# Tuning a minibinder against ribosomal protein uL1

Lysines and arginines share this site with prolines, methionines and exposed loop backbone. A binder must therefore cover greasy patches without stranding the charges and hydrogen-bonding groups beside them. The target was large ribosomal subunit protein uL1 from Acidovorax ebreus, and the binder was a helical protein of 80 residues.

Target sequence: MAKLTKKQKALQGKVDSTKLYAFAEAVALVKEAATAKFDESIDVAVQLGVDAKKSDQVVRGAVVLPNGTGKTTRVAVFAQGAKAEEAKAAGADIVGMDDLAAQVKAGDMPFDVVIAAPDAMRVVGTLGQILGPRGLMPNPKVGTVTPDVATAVKNAKAGQVQFRVDKAGIVHSTIGRRSFDNDKLQGNLAALIEALNKAKPATSKGVYLRKVAVSSTMGVGVRVDTQTIAA

Starting binder: PYTKEEIYDELEKLKEKYGDDPEFENVFDIFEAYIENPDIYKPAFLAYYNYWKGEFEKNKKNPHIVRMYLVIDFMLRLLQ

Structure prediction before any mutation:
């Protein structure tokens, strides 16, 4: 059994685990506890009323956070011909085909998101054992295998987040940084919740959005009253 | 020839059996994209088919390669 640090003990005394906090109050508590020397991410955990073991109840997708994530996203695109030029014009950091695949196989992966045109999957498909474990494998369900590579690049640069429910029924995502104004964090969370609602499986039963908690990288989670999230 | 509903029924059976494997999940997602938008996503699905067929021809003893190829070949046959 791990013992609580001094910071965790002080935070535990300030947070009532049985209380639902208004979003602004929850964020204030999380930011107070976020004492790291770097600009910590503000993250959310959303408990969904789904049986994630059933394939028709797996919830996943992507949403562009209206206020961004606070992180500069490096984007690699697998595309050729006109689509490669469109990707470069949209701001892709690296664009290629076999040359980019060789770079990946050599372990040189200076990027955070991989996008592929559908015909480029002949190359990207060979990289699954490298890209998969790193969470970099492009996929049509989240919009990273697409004929419209320019839009995918713009979305990634604008702060698109990908979400997927885990086996416990929880979705984890960033909603910004400690330095963000609370209104920015709230707008980002509202966009995520809207995207989760749109992704609700037809076969799910009961209350879909069960719990929402916010935290910093180093802090405790604070439960949020979901009625205070939407604008 | 299979109807779209029958194809999705078969895909659901495959997902129940193999859906915990991220490589299979990605292939299933490409297949669904192909079903819904064949003109757009046919090249992506055929890329996976051709890749795994090639791997199967090189190595008929690796159980994962064999399973992947047989599943992808079955999915292609559903689209006749």
């Amino acid at each position: 059994m791990a013992k609580l640090t001094k910071k965790q003990k002080a935070l535990q005394g300030k947070v009532d685990s049985t209380k639902l906090y208004a979003f602004a109050e929850a964020v204030a508590l999380v930011k107070e506890a976020a004492t790291a020397k770097f600009d910590e991410s503000i993250d959310v955990a959303v408990q969904l009323g789904v049986d994630a073991k059933k394939s028709d109840q797996v919830v996943r997708g992507a949403v562009v956070l209206p206020n961004g994530t606070g992180k500069t996203t490096r984007v690699a695109v697998f595309a050729q011909g006109a689509k490669a030029e469109e990707a470069k014009a949209a701001g892709a950091d690296i664009v290629g085909m076999d040359d980019l695949a060789a770079q990946v196989k050599a372990g040189d992966m200076p990027f955070d998101v991989v996008i592929a045109a559908p015909d480029a999957m002949r190359v990207v498909g060979t990289l699954g054992q490298i890209l998969g474990p790193r969470g970099l494998m492009p996929n049509p369900k989240v919009g990273t295998v697409t004929p419209d590579v320019a839009t995918a690049v713009k979305n990634a640069k604008a702060g698109q987040v990908q979400f997927r429910v885990d086996k416990a029924g929880i979705v984890h995502s960033t909603i910004g940084r400690r330095s963000f104004d609370n209104d920015k964090l709230q707008g980002n969370l509202a966009a995520l919740i809207e995207a989760l609602n749109k992704a609700k499986p037809a076969t799910s039963k009961g209350v879909y959005l069960r719990k929402v908690a916010v935290s910093s990288t180093m802090g405790v989670g604070v439960r949020v009253d979901t009625q205070t999230i939407a604008a | 020839p299979y109807t779209k509903e029958e194809i999705y029924d078969e895909l659901e059976k495959l997902k129940e059996k193999y859906g915990d494997d991220p490589e299979f999940e990605n292939v299933f997602d490409i297949f669904e994209a192909y079903i819904e938008n064949p003109d757009i996503y046919k090249p992506a699905f055929l890329a996976y088919y051709n890749y795994w067929k090639g791997e199967f021809e090189k190595n008929k003893k690796n159980p994962h390669i064999v399973r992947m190829y047989l599943v992808i070949d079955f999915m292609l046959r559903l689209l006749q």

Every structure and outcome here came from computation, and no affinity was measured. Each mutant was compared with the parent sequence, meaning the best design up to that point. Residues named below belong to the binder if numbered 51 or lower, and otherwise to the target.

## E32→A/A44→L

The binder's E32 formed a salt bridge with the target's K141, and A44, in helix 3, lay against P118 and M121. Once mutated, the binder was predicted to grip far more loosely than the parent sequence. A32 made no lasting contact, L44 kept only M121, and I30 and Y41 lost the target's V145. Leucine may have wedged the surfaces apart, though the missing salt bridge could also have mattered.

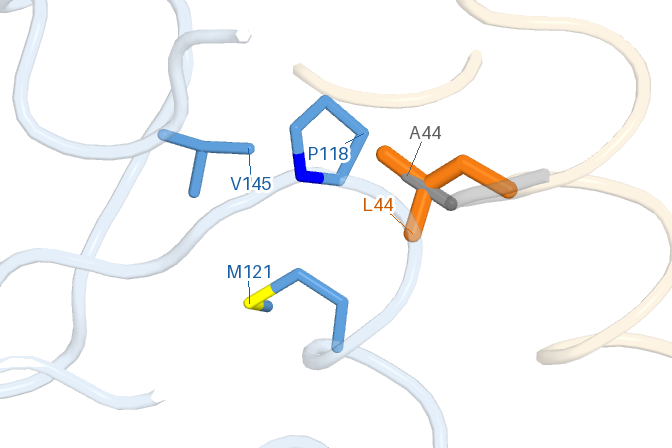
A44→L near the target's P118, M121 and V145, with the old side chain gray, the new one orange and target residues blue. Dashes in these pictures mark polar contacts in a single prediction; some don't hold up in repeat predictions, and the text doesn't count them.

## E16→D/E32→N/A47→K

E16, in helix 1, hydrogen-bonded to the target's S55, E32 paired with K141, and A47 rested on M121 and R122. With these mutations engineered in, the target was expected to find a much looser partner. The mutant could not be placed reliably, so its contacts offered no explanation. A lysine beside the target's R122 might have been repelled.

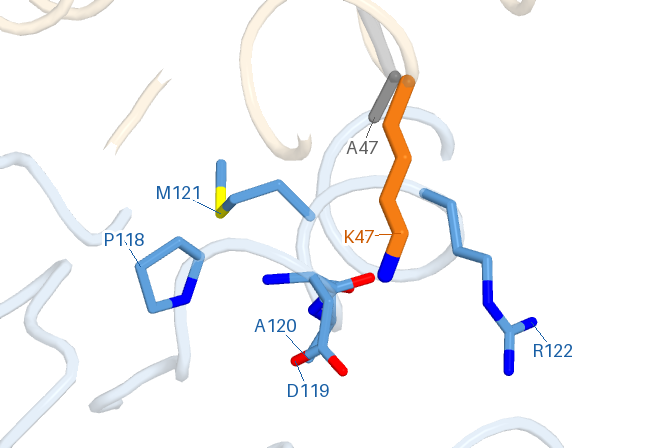
A47→K laid onto the parent's pose, with target residues P118 through R122.

## E12→G/D29→Q

E12 hydrogen-bonded to the target's S55. D29, in helix 2, formed a salt bridge with R60, hydrogen-bonded to N139 and lay against P140 and K141. The mutations severely compromised predicted affinity. G12 only grazed S55, and Q29 held N139 alone. An amide can hydrogen-bond but cannot balance arginine's charge, which probably contributed.

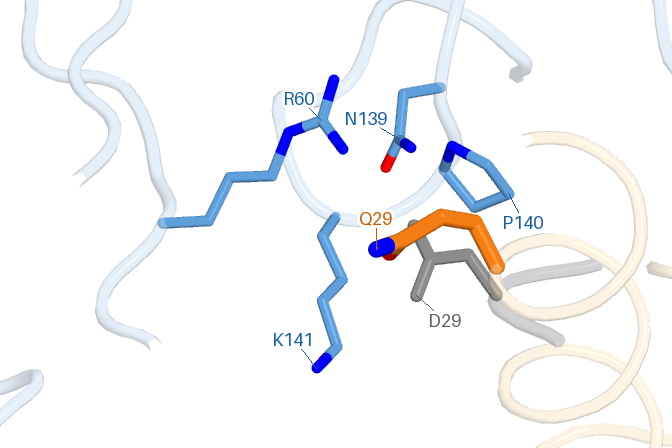
D29→Q beside the target's R60, N139, P140 and K141.

## E16→T/D29→F

These mutations replaced the binder's E16, bonded to S55, and D29, paired with R60. Once they were made, the modelled grip was much weaker. T16 lost steady contact, while F29 leaned on R60, N139 and K141 without a salt bridge or hydrogen bond. Nonpolar contact seemed a poor substitute among such polar neighbors.

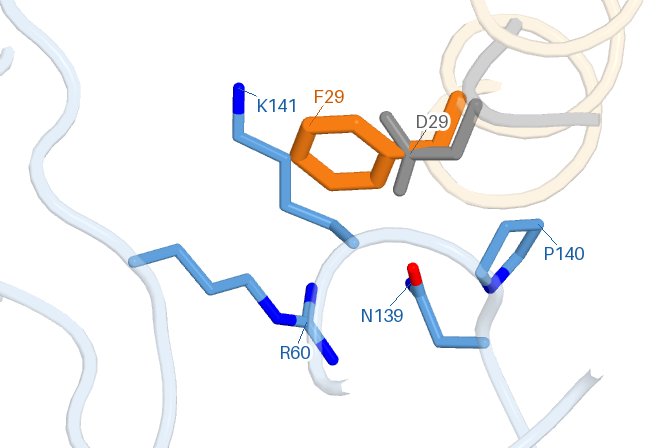
D29→F among the target's R60, N139, P140 and K141.

## E16→H/E32→Q/A44→F

In the parent, E16 bonded to the target's S55, E32 paired with K141, and A44 touched P118 and M121. The target was predicted to find this mutant a looser partner. H16 and Q32 made little contact. F44 reached further, adding A117, V145, T146 and P147, but the binder's Y41 lost P118 and its hydrogen bond to the V145 backbone. The ring may have gained contacts at its neighbor's expense.

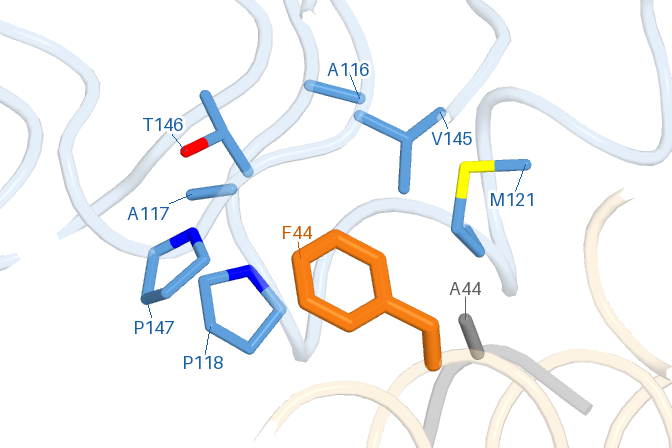
A44→F with the target's P118, M121, V145 and surrounding residues.

## N26→Q/D29→I/Y48→I

The binder's N26 hydrogen-bonded to the P138 backbone, D29 paired with R60, and Y48 covered M121 and G125. Computed affinity fell sharply with these mutations. Q26 shifted to M121 and M137, I29 touched only N139, and I48 only M121. Polar bonds and aromatic coverage disappeared together, so the blame could not be apportioned.

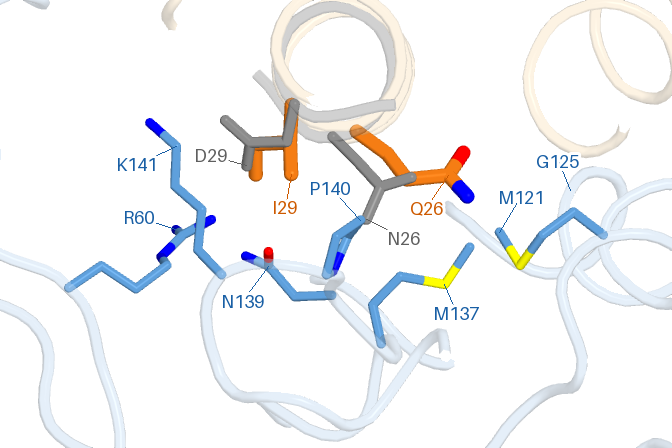
D29→I and N26→Q near the target's R60, M121, M137 and N139.

## K15→Q/D29→W

K15 lay against the target's S55, and D29 engaged R60 and the N139–K141 loop. Once both were replaced, the binder was expected to hold on far more loosely. W29 touched R60 and N139, Q15 scarcely reached S55, and the binder's E12 and E16 lost their hydrogen bonds to that serine. Losing the charge at 29 again looked costly, and the added bulk may have displaced helix 1.

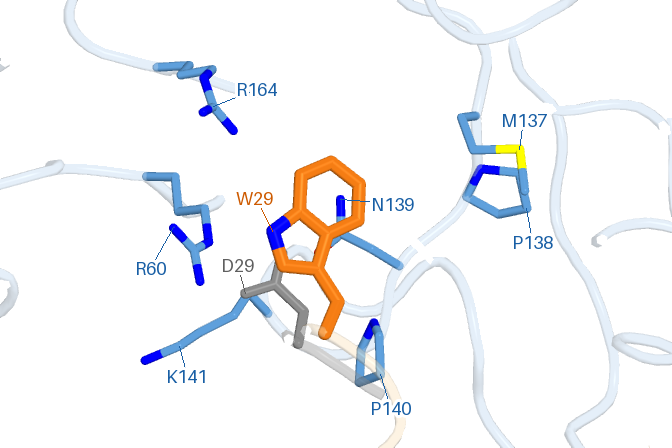
D29→W near the target's R60, N139 and their neighbors.

## E16→G/Y41→D

E16 bonded to the target's S55. Y41 nestled among P118, P140 and V145 and hydrogen-bonded to the V145 backbone. The target was predicted to find the mutant a far looser partner. G16 had no steady contact, D41 merely brushed P140, and the binder's E25 lost its salt bridge to R60. A short carboxylate probably could not replace a ring in this nonpolar hollow.

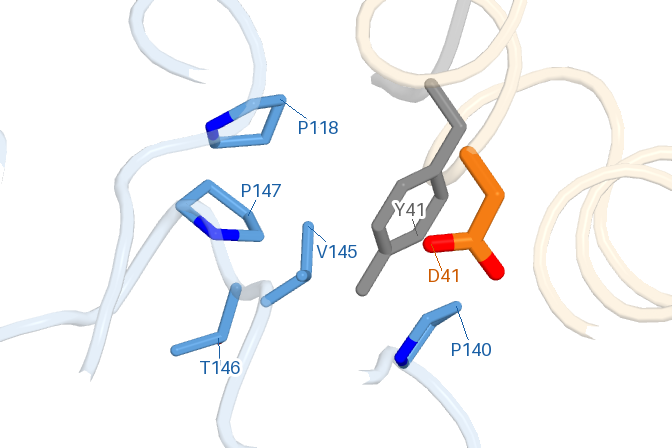
Y41→D among the target's P118, P140, V145, T146 and P147.

## D29→F/A44→V/Y48→V

The binder's D29 paired with R60, A44 touched P118 and M121, and Y48 covered M121 and G125. The mutations greatly compromised modelled affinity. No trustworthy arrangement of the complex emerged, leaving the cause unresolved, although each position had also been altered in earlier unfavorable mutants.

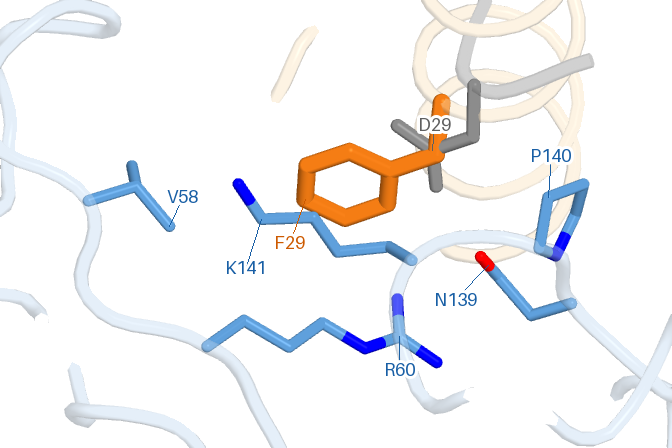
D29→F with the target's V58, R60, N139, P140 and K141.

## A33→G/A47→M

A33, in helix 2, rested on the target's P140, and A47 on M121 and R122. Once these alanines were changed, the predicted grip was much looser. G33 lost P140, while M47 touched the same residues that alanine had. Glycine may have cost both a snug methyl contact and helix stability, or methionine may have crowded the interface.

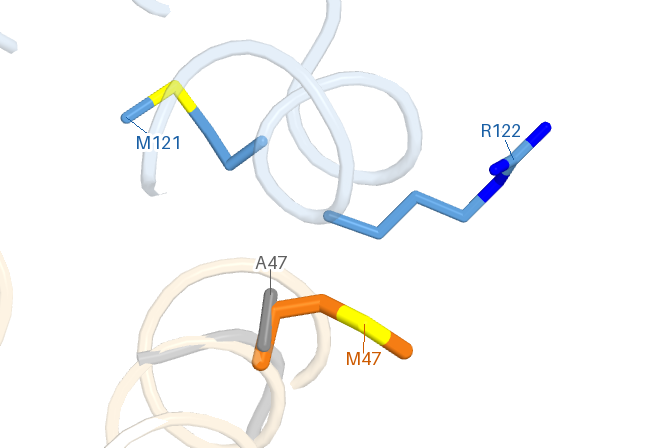
A47→M against the target's M121 and R122.

## E23→Q/E25→F

E23 only skimmed the target's Q129, whereas E25 formed salt bridges with R60 and R164. With the pair engineered in, the target was expected to find a much looser partner. Q23 made no lasting contact, F25 lay against G132 and M137, and the binder's Y41 lost P118. The ring may have drawn the binder into a less favorable position.

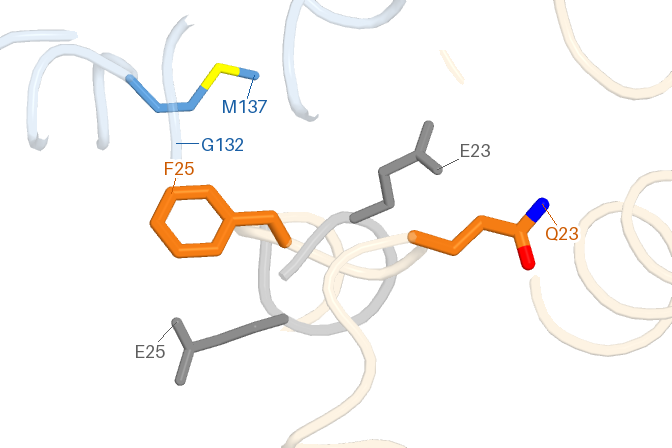
E25→F and E23→Q with the target's G132 and M137, the old binder laid onto the new pose.

## E23→H/N26→H/A44→W

The binder's E23 grazed Q129, N26 bonded to the P138 backbone, and A44 touched P118 and M121. These mutations cut predicted affinity severely. H23 met Q129, H26 met M137, and W44 touched M121, P140 and V145 but not P118. D29 gained a salt bridge to the target's K141, yet this did not compensate. Bulk at 44 again seemed difficult to accommodate.

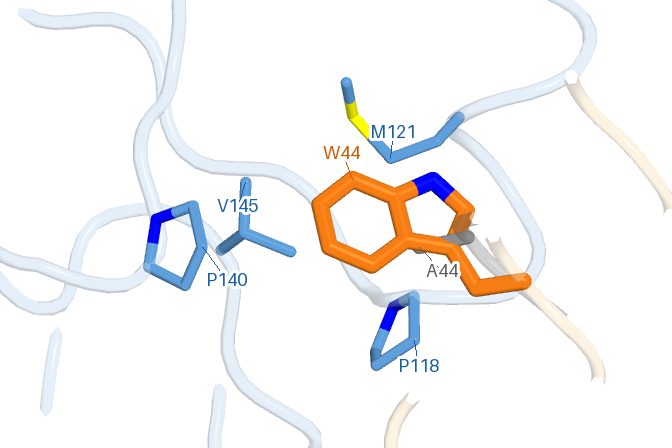
A44→W among the target's P118, M121, P140 and V145.

## E16→Q/G19→I/P22→R

E16 bonded to the target's S55, while G19, in a loop, and P22, in helix 2, had no steady contacts. Once mutated, the binder was predicted to grip more tightly, and this mutant became the parent sequence. Q16 kept the S55 bond and added hydrogen bonds to the K53 and S55 backbone. I19 lay against K53, K54, S55 and V58, while R22 found no lasting partner. Glutamine's amide can donate to backbone carbonyls, unlike glutamate's carboxylate, and isoleucine covered unused surface. Either could have helped.

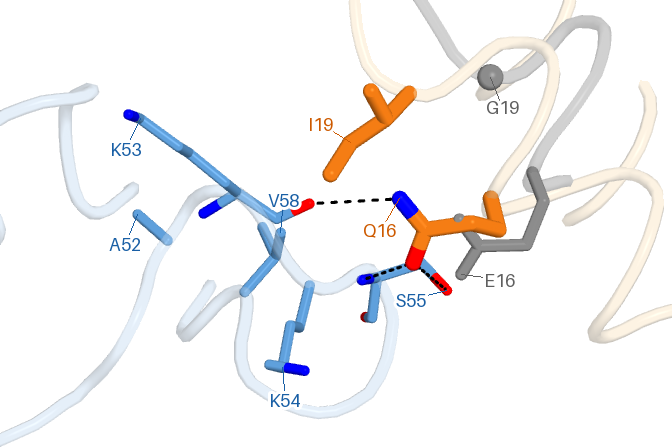
E16→Q and G19→I beside the target's A52, K53, K54, S55 and V58.

## E25→L/P43→L/Y51→T

The binder's E25 paired with R60 and R164, P43 touched D119, and Y51 touched T126. The target was expected to find this mutant an essentially unchanged partner, and it was not kept. L25 gave up the salt bridges, L43 still touched D119, and T51 hydrogen-bonded to the R122 backbone. The charge at 25 was apparently dispensable here, unless the other mutations offset its loss.

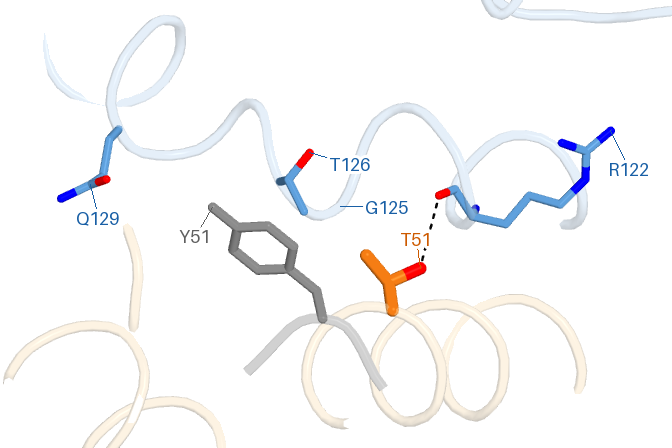
Y51→T near the target's R122, G125, T126 and Q129.

## I30→T/A47→G

I30 lay against the target's P140 and V145, and A47 against M121 and R122. The mutations boosted predicted affinity and were carried forward in a new parent sequence. T30 kept only P140, and G47 hardly contacted anything. Elsewhere, however, the binder's A44 gained a backbone-to-backbone hydrogen bond with P118, D20 paired with K167, and N26 reached M137. Smaller side chains may have let the helices settle closer, consistent with the poor showing of mutants carrying lysine or methionine at 47.

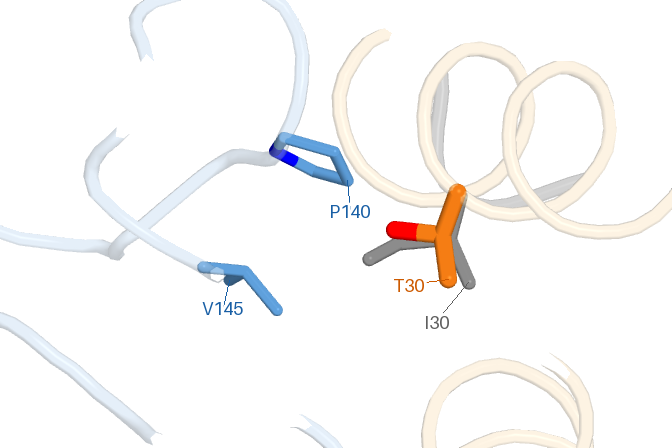
I30→T beside the target's P140 and V145.

## K15→Y/Q16→I

K15 by then only brushed the target's S55, while Q16 hydrogen-bonded to S55 and the K53 backbone. Once both were changed, the modelled grip was looser than the parent's. Y15 touched S55, but I16 made no steady contact, and the binder's I19 lost S55 and V58. Isoleucine's side chain cannot hydrogen-bond, which likely weakened the hold on this loop.

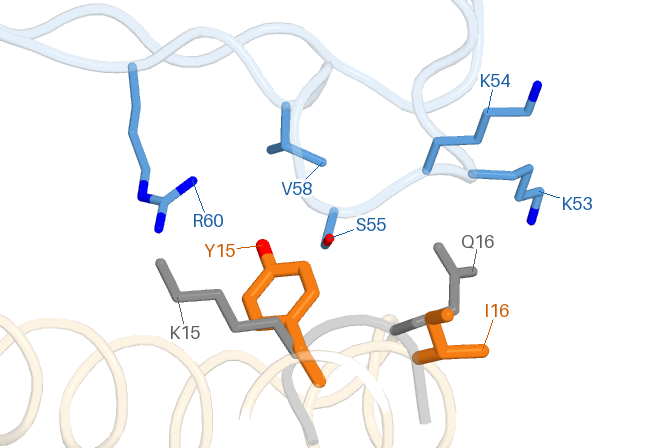
Q16→I and K15→Y near the target's K53, K54, S55, V58 and R60.

## E12→A/Y48→D

E12 hydrogen-bonded to the target's S55 and D56 backbone, though it sat near D56's negative charge. Y48 covered M121, G125 and M137. The target was predicted to find the mutant a looser partner. A12 and D48 retained only glancing contacts, and the binder's N26 and T30 lost M137 and P140, respectively. Any relief from repulsion was probably outweighed by the lost hydrogen bonds and uncovered methionines.

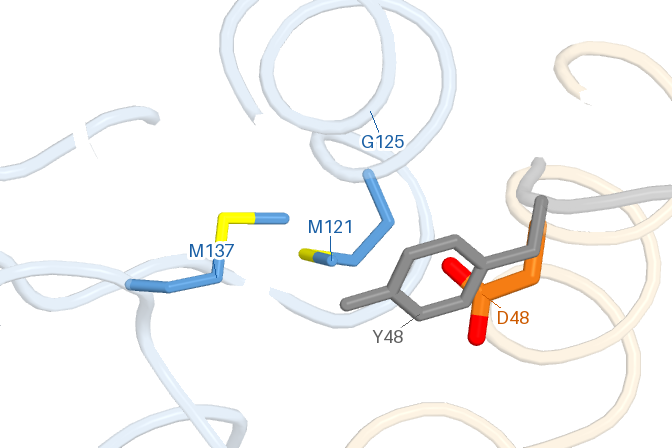
Y48→D near the target's M121, G125 and M137.

## What this target wants from a binder

The best design carried E16→Q/G19→I/P22→R/I30→T/A47→G and was predicted, with a confidently modelled interface, to bind better than the starting binder.

Final binder: PYTKEEIYDELEKLKQKYIDDREFENVFDTFEAYIENPDIYKPAFLGYYNYWKGEFEKNKKNPHIVRMYLVIDFMLRLLQ

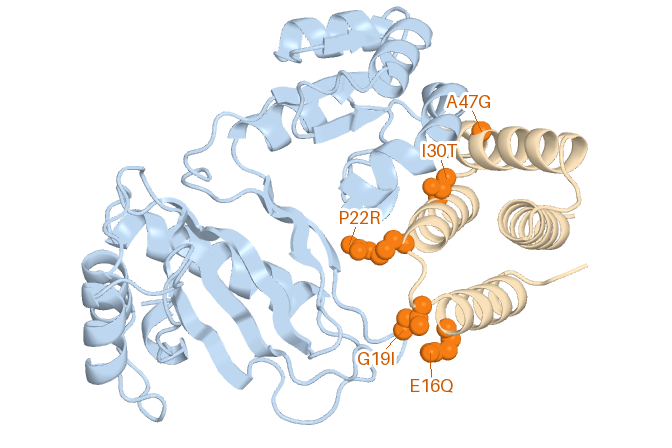
The final complex, with the target pale blue, the binder pale orange and side chains that differ from the start as orange spheres.

Mutations always came in groups, so preferences at individual positions remain inferences. The predictions favored binder aromatics at 41, among the target's P118, P140 and V145, and at 48, over M121 and M137. Around these they favored small residues: alanine at 33 and 44, threonine at 30 and glycine at 47.

On the polar side, they favored aspartate at binder position 29, facing R60 and N139, while glutamate at 25 appeared more negotiable. The target's K53–V58 loop was best met by hydrogen-bonding side chains, E12 and Q16, beside the nonpolar I19. R22 earned no clear credit, ending up against the like-charged R164.

The predictions argued against neutralizing D29, enlarging positions 44 or 47, and replacing Y41 or Y48 with short side chains, particularly acidic ones. Extra contacts from a larger residue were no guarantee of a better design when its neighbors lost theirs.